Researcher: Which surface does the binder cover? The target is the bifunctional inhibitor/plant lipid transfer protein/seed storage helical domain-containing protein of Acorus calamus, and we start from a 71-residue minibinder.

Target: MGLLMALIWASTTTTTIKPVSAAFSCSDAVTALSPCGPFLITTGGVSAPTAECCRGAQSLEGMATTVQDRRALCECLKQTGPSFGVDPEKARQLPPLCKLSLNIPISPDVDCASIG

Starting binder: QNKLERKERAKELREMFKMLRDMIKEAKKNKDKKNIRIAKRWAKLALMQAEEIAELFSEEEFEEFREILKQ

Predicted complex (target, then binder):
């Protein structure tokens, strides 16, 4: 799956618009959301996401174009959230606050296979 | 390319590093090693972002950012 997309994209620059989304990594997702730390951290003092936070979330949404991508993103965020001290309530608030089209719930109880 | 966007990123990164330093200070006071590890994880990500726009930070600022990782 990832091998096919990686091979095709290594040799072309702008012609293949969609393949990057299938190849995104959990590291890419965590990096994209890094500006959201002050909002997401339980002990953070920020009550709303910043412009850079929302740009990162929107960029991540743009990378998660297939159901498989959205499920992979869900698993990534579920797995990494606790180690980064993410407040589940703040994480649930992020998509509407940044006007995202995708609502990927971030909590330890979420069933990522149900993401459709 | 986008000068306004890079300046906004730099401002937010400075605020994030300030929050992480405050988090470390409070975690040390409470002997909370978990929150120290959390702060260091975020600091590593933030430092990678700061290095992408390194021309907007002084070397003294980078020294302060890297000190968080030594906590």
């Amino acid at each position: 799956m990832g091998l096919l997309m990686a091979l095709i994209w290594a040799s072309t620059t702008t012609t293949t618009i969609k393949p990057v989304s299938a190849a995104f990594s959990c590291s890419d997702a965590v990096t994209a959301l890094s500006p959201c730390g002050p909002f997401l951290i339980t002990t953070g003092g920020v009550s709303a996401p910043t412009a850079e936070c929302c740009r990162g979330a929107q960029s991540l949404e743009g990378m998660a174009t297939t159901v498989q991508d959205r499920r992979a993103l869900c698993e990534c965020l579920k797995q990494t959230g606790p180690s980064f001290g993410v407040d589940p309530e703040k994480a649930r608030q992020l998509p509407p606050l940044c006007k995202l089209s995708l609502n990927i719930p971030i909590s330890p109880d979420v069933d990522c296979a149900s993401i459709g | 390319q986008n000068k306004l966007e890079r300046k906004e990123r730099a401002k937010e990164l400075r605020e994030m590093f300030k929050m992480l330093r405050d988090m470390i200070k409070e975690a040390k006071k409470n002997k909370d090693k978990k929150n120290i590890r959390i702060a260091k994880r975020w600091a590593k990500l933030a430092l990678m972002q700061a290095e992408e726009i390194a021309e907007l930070f002084s070397e003294e600022e980078f020294e302060e950012f890297r000190e968080i990782l030594k906590q």

Modeller: It covers a largely uncharged patch around target S34, G37, P38, I41 and F84, flanked by T50, E52 and R55. The binder's first helix runs past P38 to that polar edge, while its second lies over S34 and F84. Every structure and binding outcome here is computed, not measured. Each variant is compared with the parent, the best design so far.

Researcher: Does E5K+R41E improve binding?

Modeller: No, predicted binding is far worse. In the first helix, K5 gives up E5's salt bridge to target R55. In the second, E41 still touches target F84 but loses R41's hydrogen bond to the S83 backbone. Binder R9 and E12 also shed contacts, and the two charge reversals can't be judged separately.

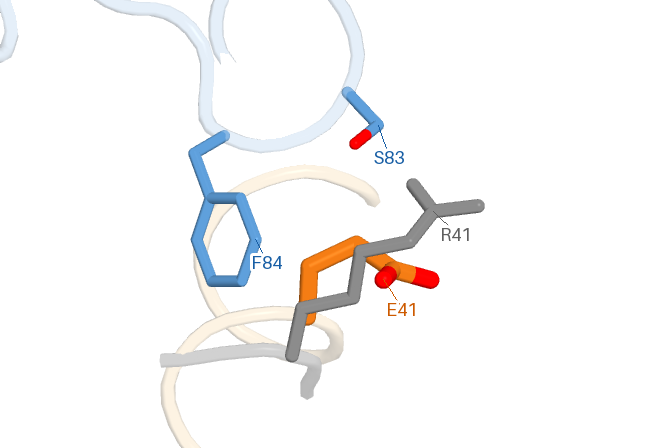
R41E beside target S83 and F84, with the old side chain gray, the new one orange and target residues blue. Each close-up shows one of several predicted models, with close polar atoms joined by dashes; the text goes by what most predictions agree on, which may be fewer bonds.

Researcher: Is E12Q+M19Q better, worse or equivalent?

Modeller: Much worse, as modelled. Binder E12 hydrogen-bonds to target T50 and the E52 backbone; Q12 only rests against E52, perhaps because an amide accepts such bonds less well than a carboxylate. Q19 still meets target P38, but offers a polar group where methionine suited the proline ring.

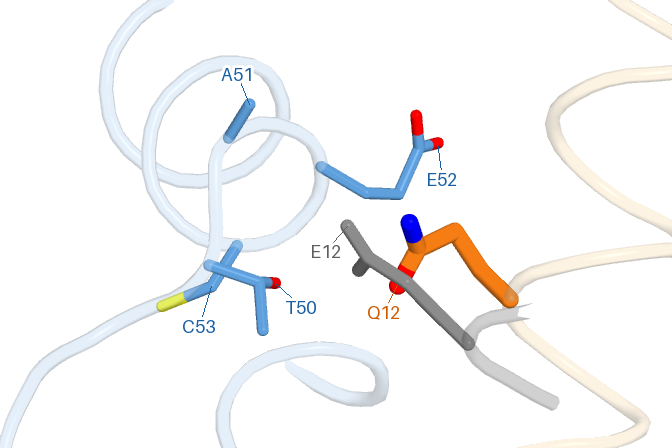
E12Q near target T50 and E52.

Researcher: Is E8R+E12T a gain in affinity?

Modeller: No, predicted affinity falls. R8 puts a positive charge near target R55, which E8 only grazed. The shorter T12 touches target P35 and E52 but loses both hydrogen bonds. Either swap could be responsible.

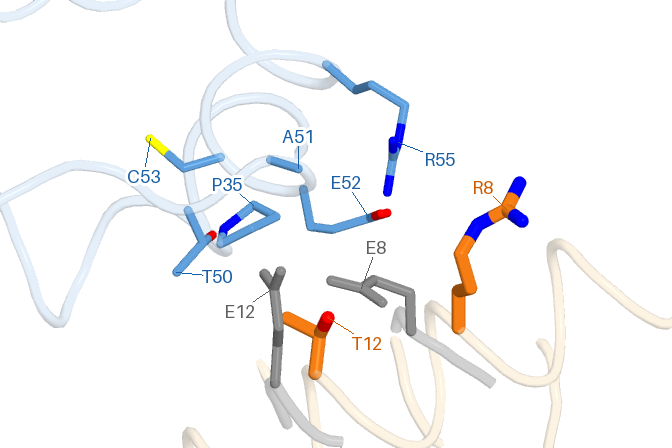
E12T and E8R with target P35, T50, E52 and R55.

Researcher: Does E5Y+E12R raise binding?

Modeller: It lowers predicted binding sharply. The variant can't be placed reliably, so its contacts are unknown. Both acids facing the target's polar edge are replaced by bulkier residues.

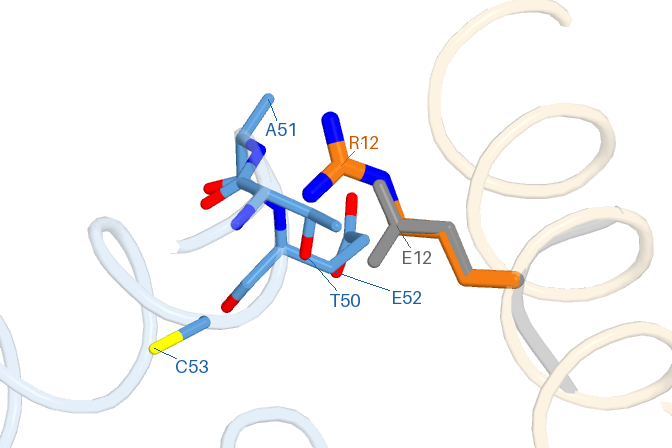
E12R overlaid on the parent's pose, near target T50 and E52.

Researcher: Gain, loss or no change from E12R+L45F?

Modeller: A large predicted loss, again without a dependable placement. Binder L45 normally fits against target V30, S34 and F84, where a ring might crowd it, but E12R could equally be the cause.

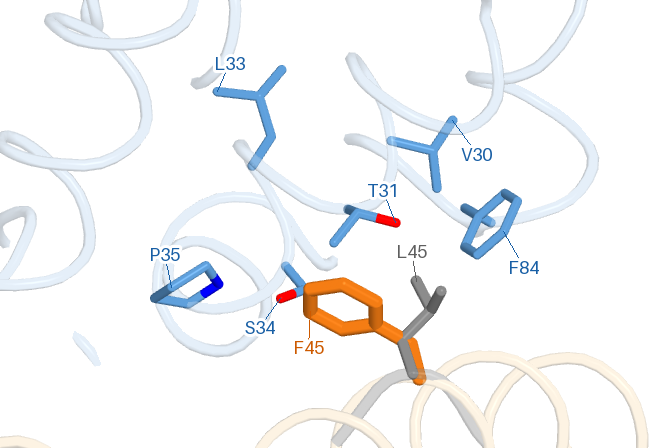
L45F overlaid on the parent's pose, with target V30, S34 and F84.

Researcher: Does E5L improve binding?

Modeller: No, it's predicted to be roughly neutral. Leucine only brushes target R55, so the salt bridge seems dispensable, perhaps because E5 also sits unfavorably near the acidic target E52.

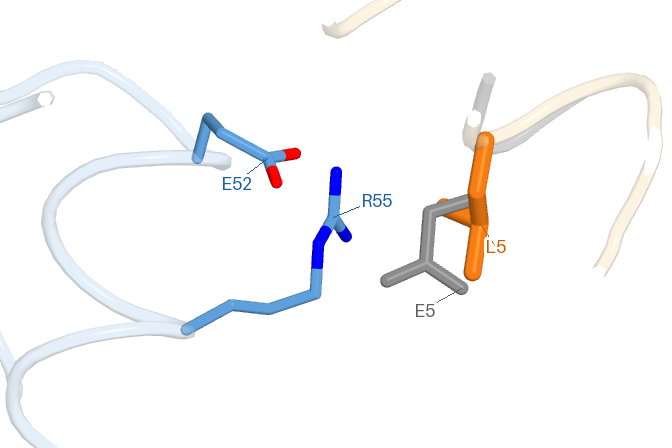
E5L beside target E52 and R55.

Researcher: How does R9H+M16I compare?

Modeller: It's a far worse binder in the prediction. H9 still touches target E52 and I16 still touches P38. The binder's E5 salt bridge goes, its E12 sits near the like-charged E52, and its Q49 gains hydrogen bonds. These shifts don't clearly explain so large a drop.

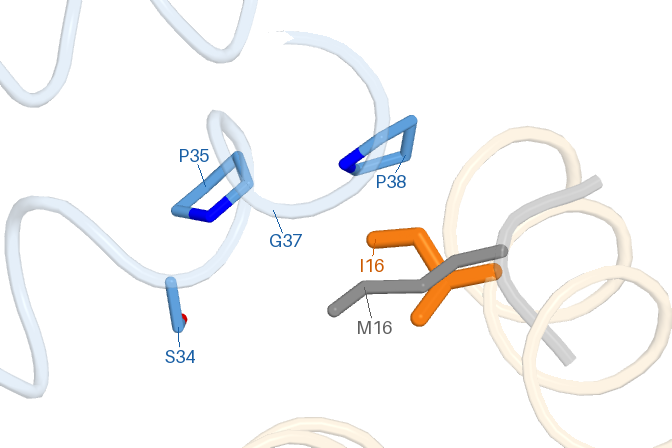
M16I with target S34, G37 and P38.

Researcher: Does W42K gain affinity?

Modeller: No, predicted affinity drops steeply, and the docking becomes uncertain. In the parent, this second-helix tryptophan lies against target S34, G37, I41 and F84 and hydrogen-bonds to the F84 backbone. A slender, charged lysine probably can't replace that broad ring.

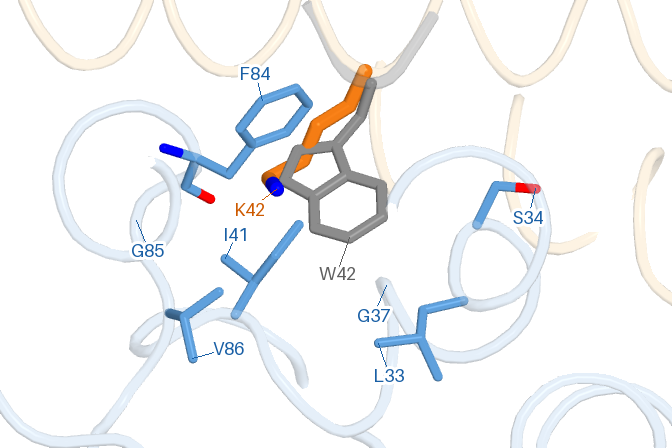
W42K overlaid on the parent's pose, among target S34, G37, I41 and F84.

Researcher: Would L56F raise binding?

Modeller: It does in the model, and this variant becomes the parent. Neither side chain at this binder loop position keeps contact with the target, and the binder's E5 salt bridge disappears. The contacts don't explain the gain.

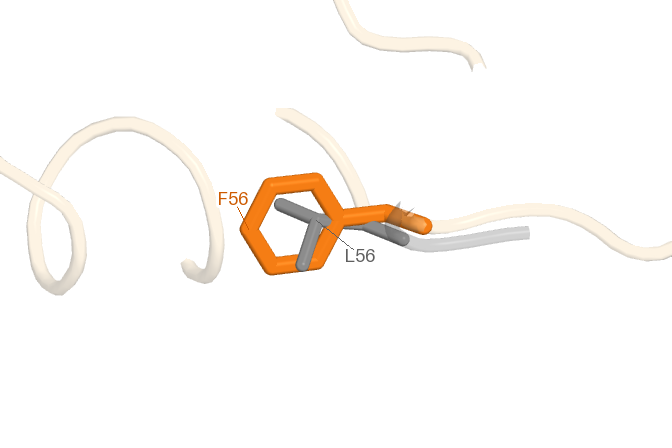
L56F, with no target residue close enough to draw.

Researcher: Gain, loss or no change from M48Q?

Modeller: Essentially no predicted change, so the parent stays. This second-helix position has no lasting target contact before or after, which may be why it tolerates a polar residue.

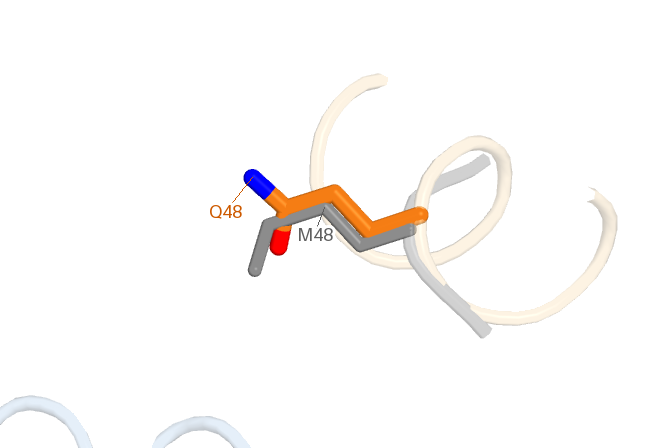
M48Q, with no target residue near enough to show.

Researcher: Does Q49E improve binding?

Modeller: No, computed binding is much worse, with no trustworthy placement. Binder Q49, on the second helix, just skims target T31 and S34. An acid may be costly there without a positive partner.

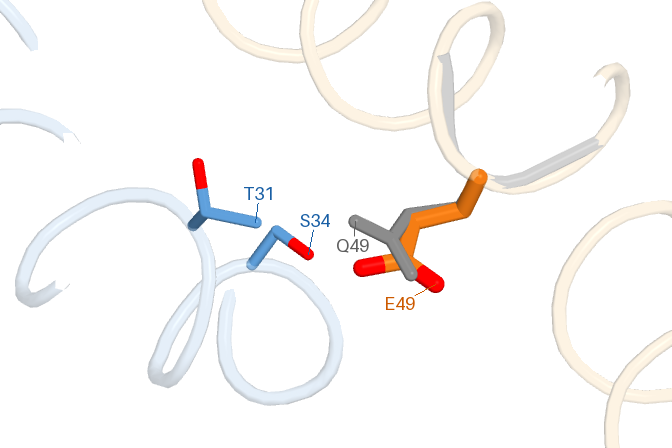
Q49E overlaid on the parent's pose, near target T31 and S34.

Researcher: Is Q1S+M16A better, worse or equivalent?

Modeller: Far worse by prediction, and its position on the target is unresolved. The binder's terminal Q1 only grazes target E52, whereas M16 covers P38. Losing that cover is the likelier cause, though the pairing leaves it unproven.

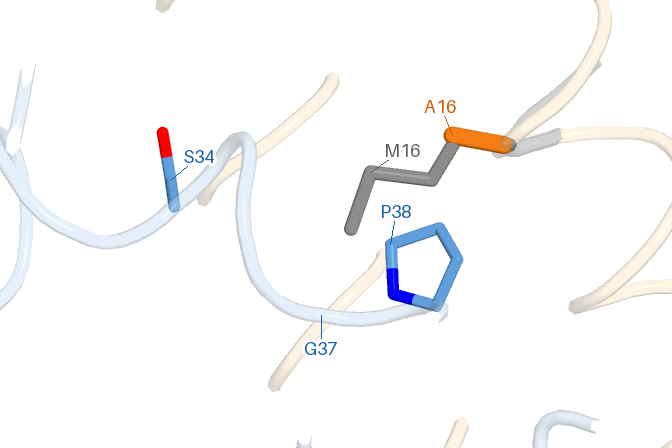
M16A overlaid on the parent's pose, with target S34, G37 and P38.

Researcher: Is R9E a gain in affinity?

Modeller: No, it reduces predicted affinity. Binder position 9 still lies against target E52, but now two negative charges meet, and they probably repel.

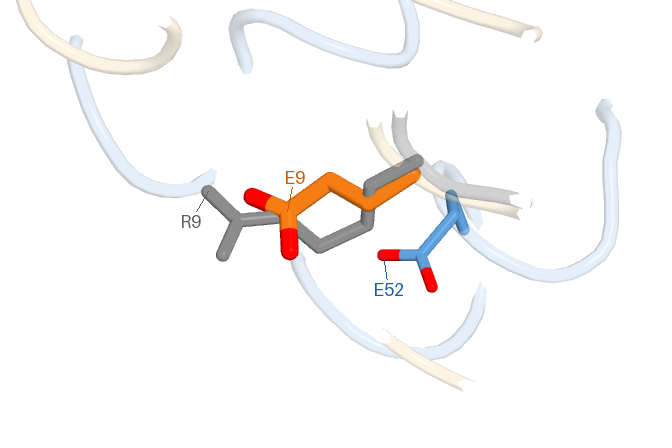
R9E beside target E52.

Researcher: Does M16W+Q49E raise binding?

Modeller: It does, by prediction, and both swaps enter the parent. Where M16 met only target P38, W16 spreads over G37, P38 and I41; glycine's lack of a side chain plausibly leaves room for the ring. E49 sits near the like-charged target E52, binder E12 loses its T50 hydrogen bond, and binder M23 leaves I41. Since Q49E alone fares badly on the same parent, tryptophan appears to drive the gain.

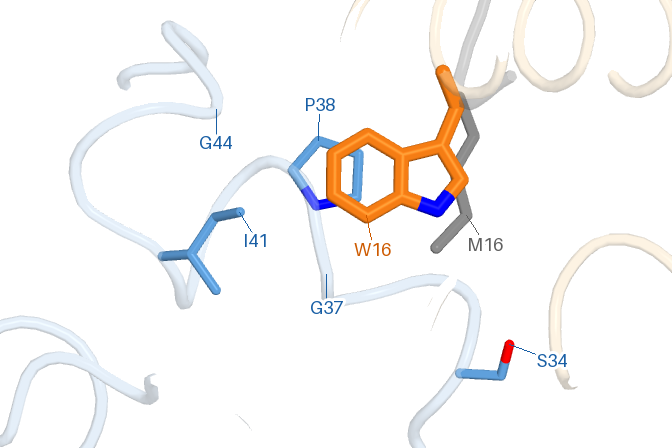
M16W with target G37, P38 and I41.

Researcher: Gain, loss or no change from K34R+E49N?

Modeller: A predicted gain, and both are carried forward. On the second helix, R34 hydrogen-bonds to the target's P82 backbone, where K34 had no stable contact. N49 removes the negative charge near target E52 and hydrogen-bonds to S34. Binder R9 also forms a salt bridge with E52. Either swap, or both, may be helping.

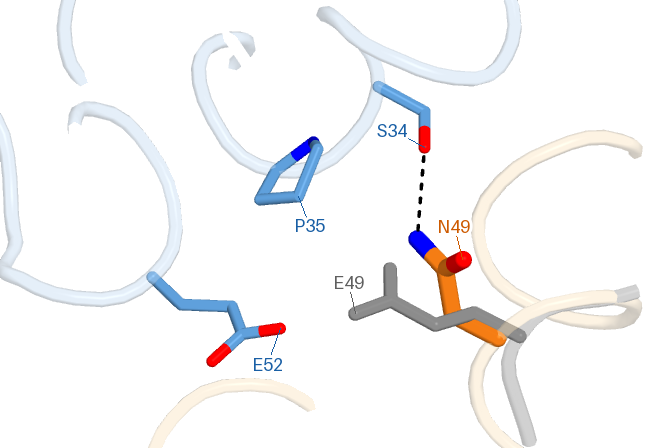
E49N with target S34, P35 and E52.

Researcher: Does E5W+E12I improve binding?

Modeller: No, modelled binding is far worse. W5 gains contact with target E52 and R55, but I12 loses E12's contact with T50, and binder Q1 loses a hydrogen bond to E52. Every variant replacing E12 does worse, which suggests it matters, though it never changes alone.

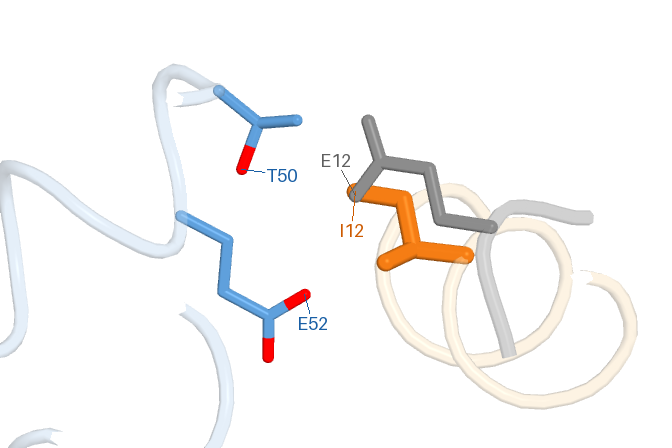
E12I near target T50 and E52.

Researcher: How does R9K+R41F compare?

Modeller: It's predicted to bind much worse. K9 preserves the salt bridge to target E52. F41 touches target F84 but can't make arginine's hydrogen bond to the S83 backbone, and binder L45 slips off F84. That points toward R41F without isolating it.

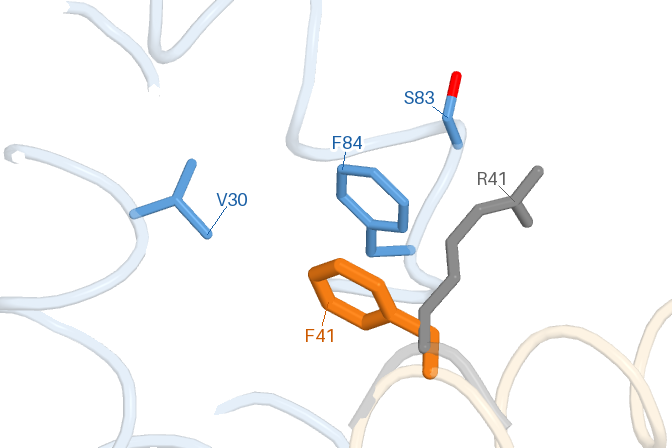
R41F with target V30, S83 and F84.

Researcher: Does W16F gain affinity?

Modeller: No, predicted affinity is about unchanged, so the parent keeps W16. Phenylalanine covers target G37 and P38 but misses I41, while binder M19 picks up contact with P38. Either aromatic ring seems sufficient.

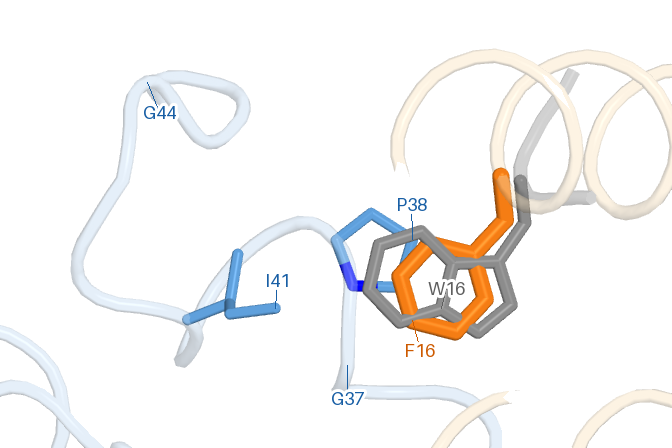
W16F with target G37, P38 and I41.

Researcher: Which design is best overall?

Modeller: The one carrying M16W+K34R+Q49N+L56F relative to the start. Its interface is confidently modelled, and its predicted binding is far better than the starting design's.

Final binder: QNKLERKERAKELREWFKMLRDMIKEAKKNKDKRNIRIAKRWAKLALMNAEEIAEFFSEEEFEEFREILKQ

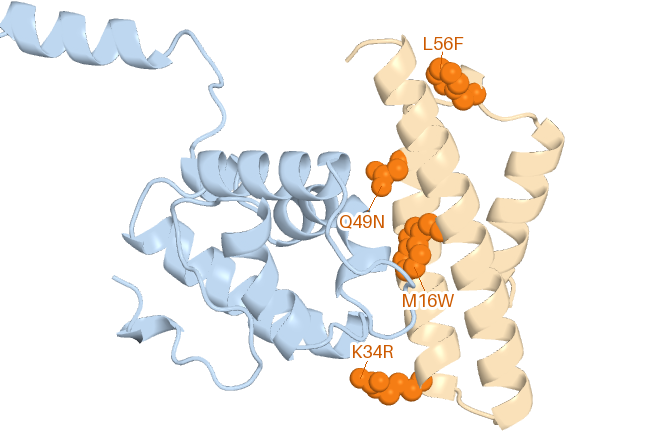
The whole final complex, with the target pale blue, the binder pale orange and side chains that differ from the start as orange spheres.

Researcher: What does this target want from a binder?

Modeller: The predictions favor aromatic cover of its uncharged patch: binder W42 across target S34, G37, I41 and F84, and tryptophan or phenylalanine at binder position 16 over G37 and P38. The binder's aliphatic I38 and L45 complete the cover around F84.

Around that core, they favor binder R41 and R34 reaching the target's S83 and P82 backbone, a neutral N49 bonding to S34, and E12 against T50, although those preferences rest on paired swaps. Binder position 9 suits a positive charge facing target E52. F56 is favored for no evident reason, while binder positions 5 and 48 tolerate leucine and glutamine respectively.

They disfavor lysine at binder position 42 and an acid at 9. An acid at 49 is best avoided too, though it is tolerated alongside W16. Less certainly, they argue against shrinking position 16 to alanine or replacing E12 or R41.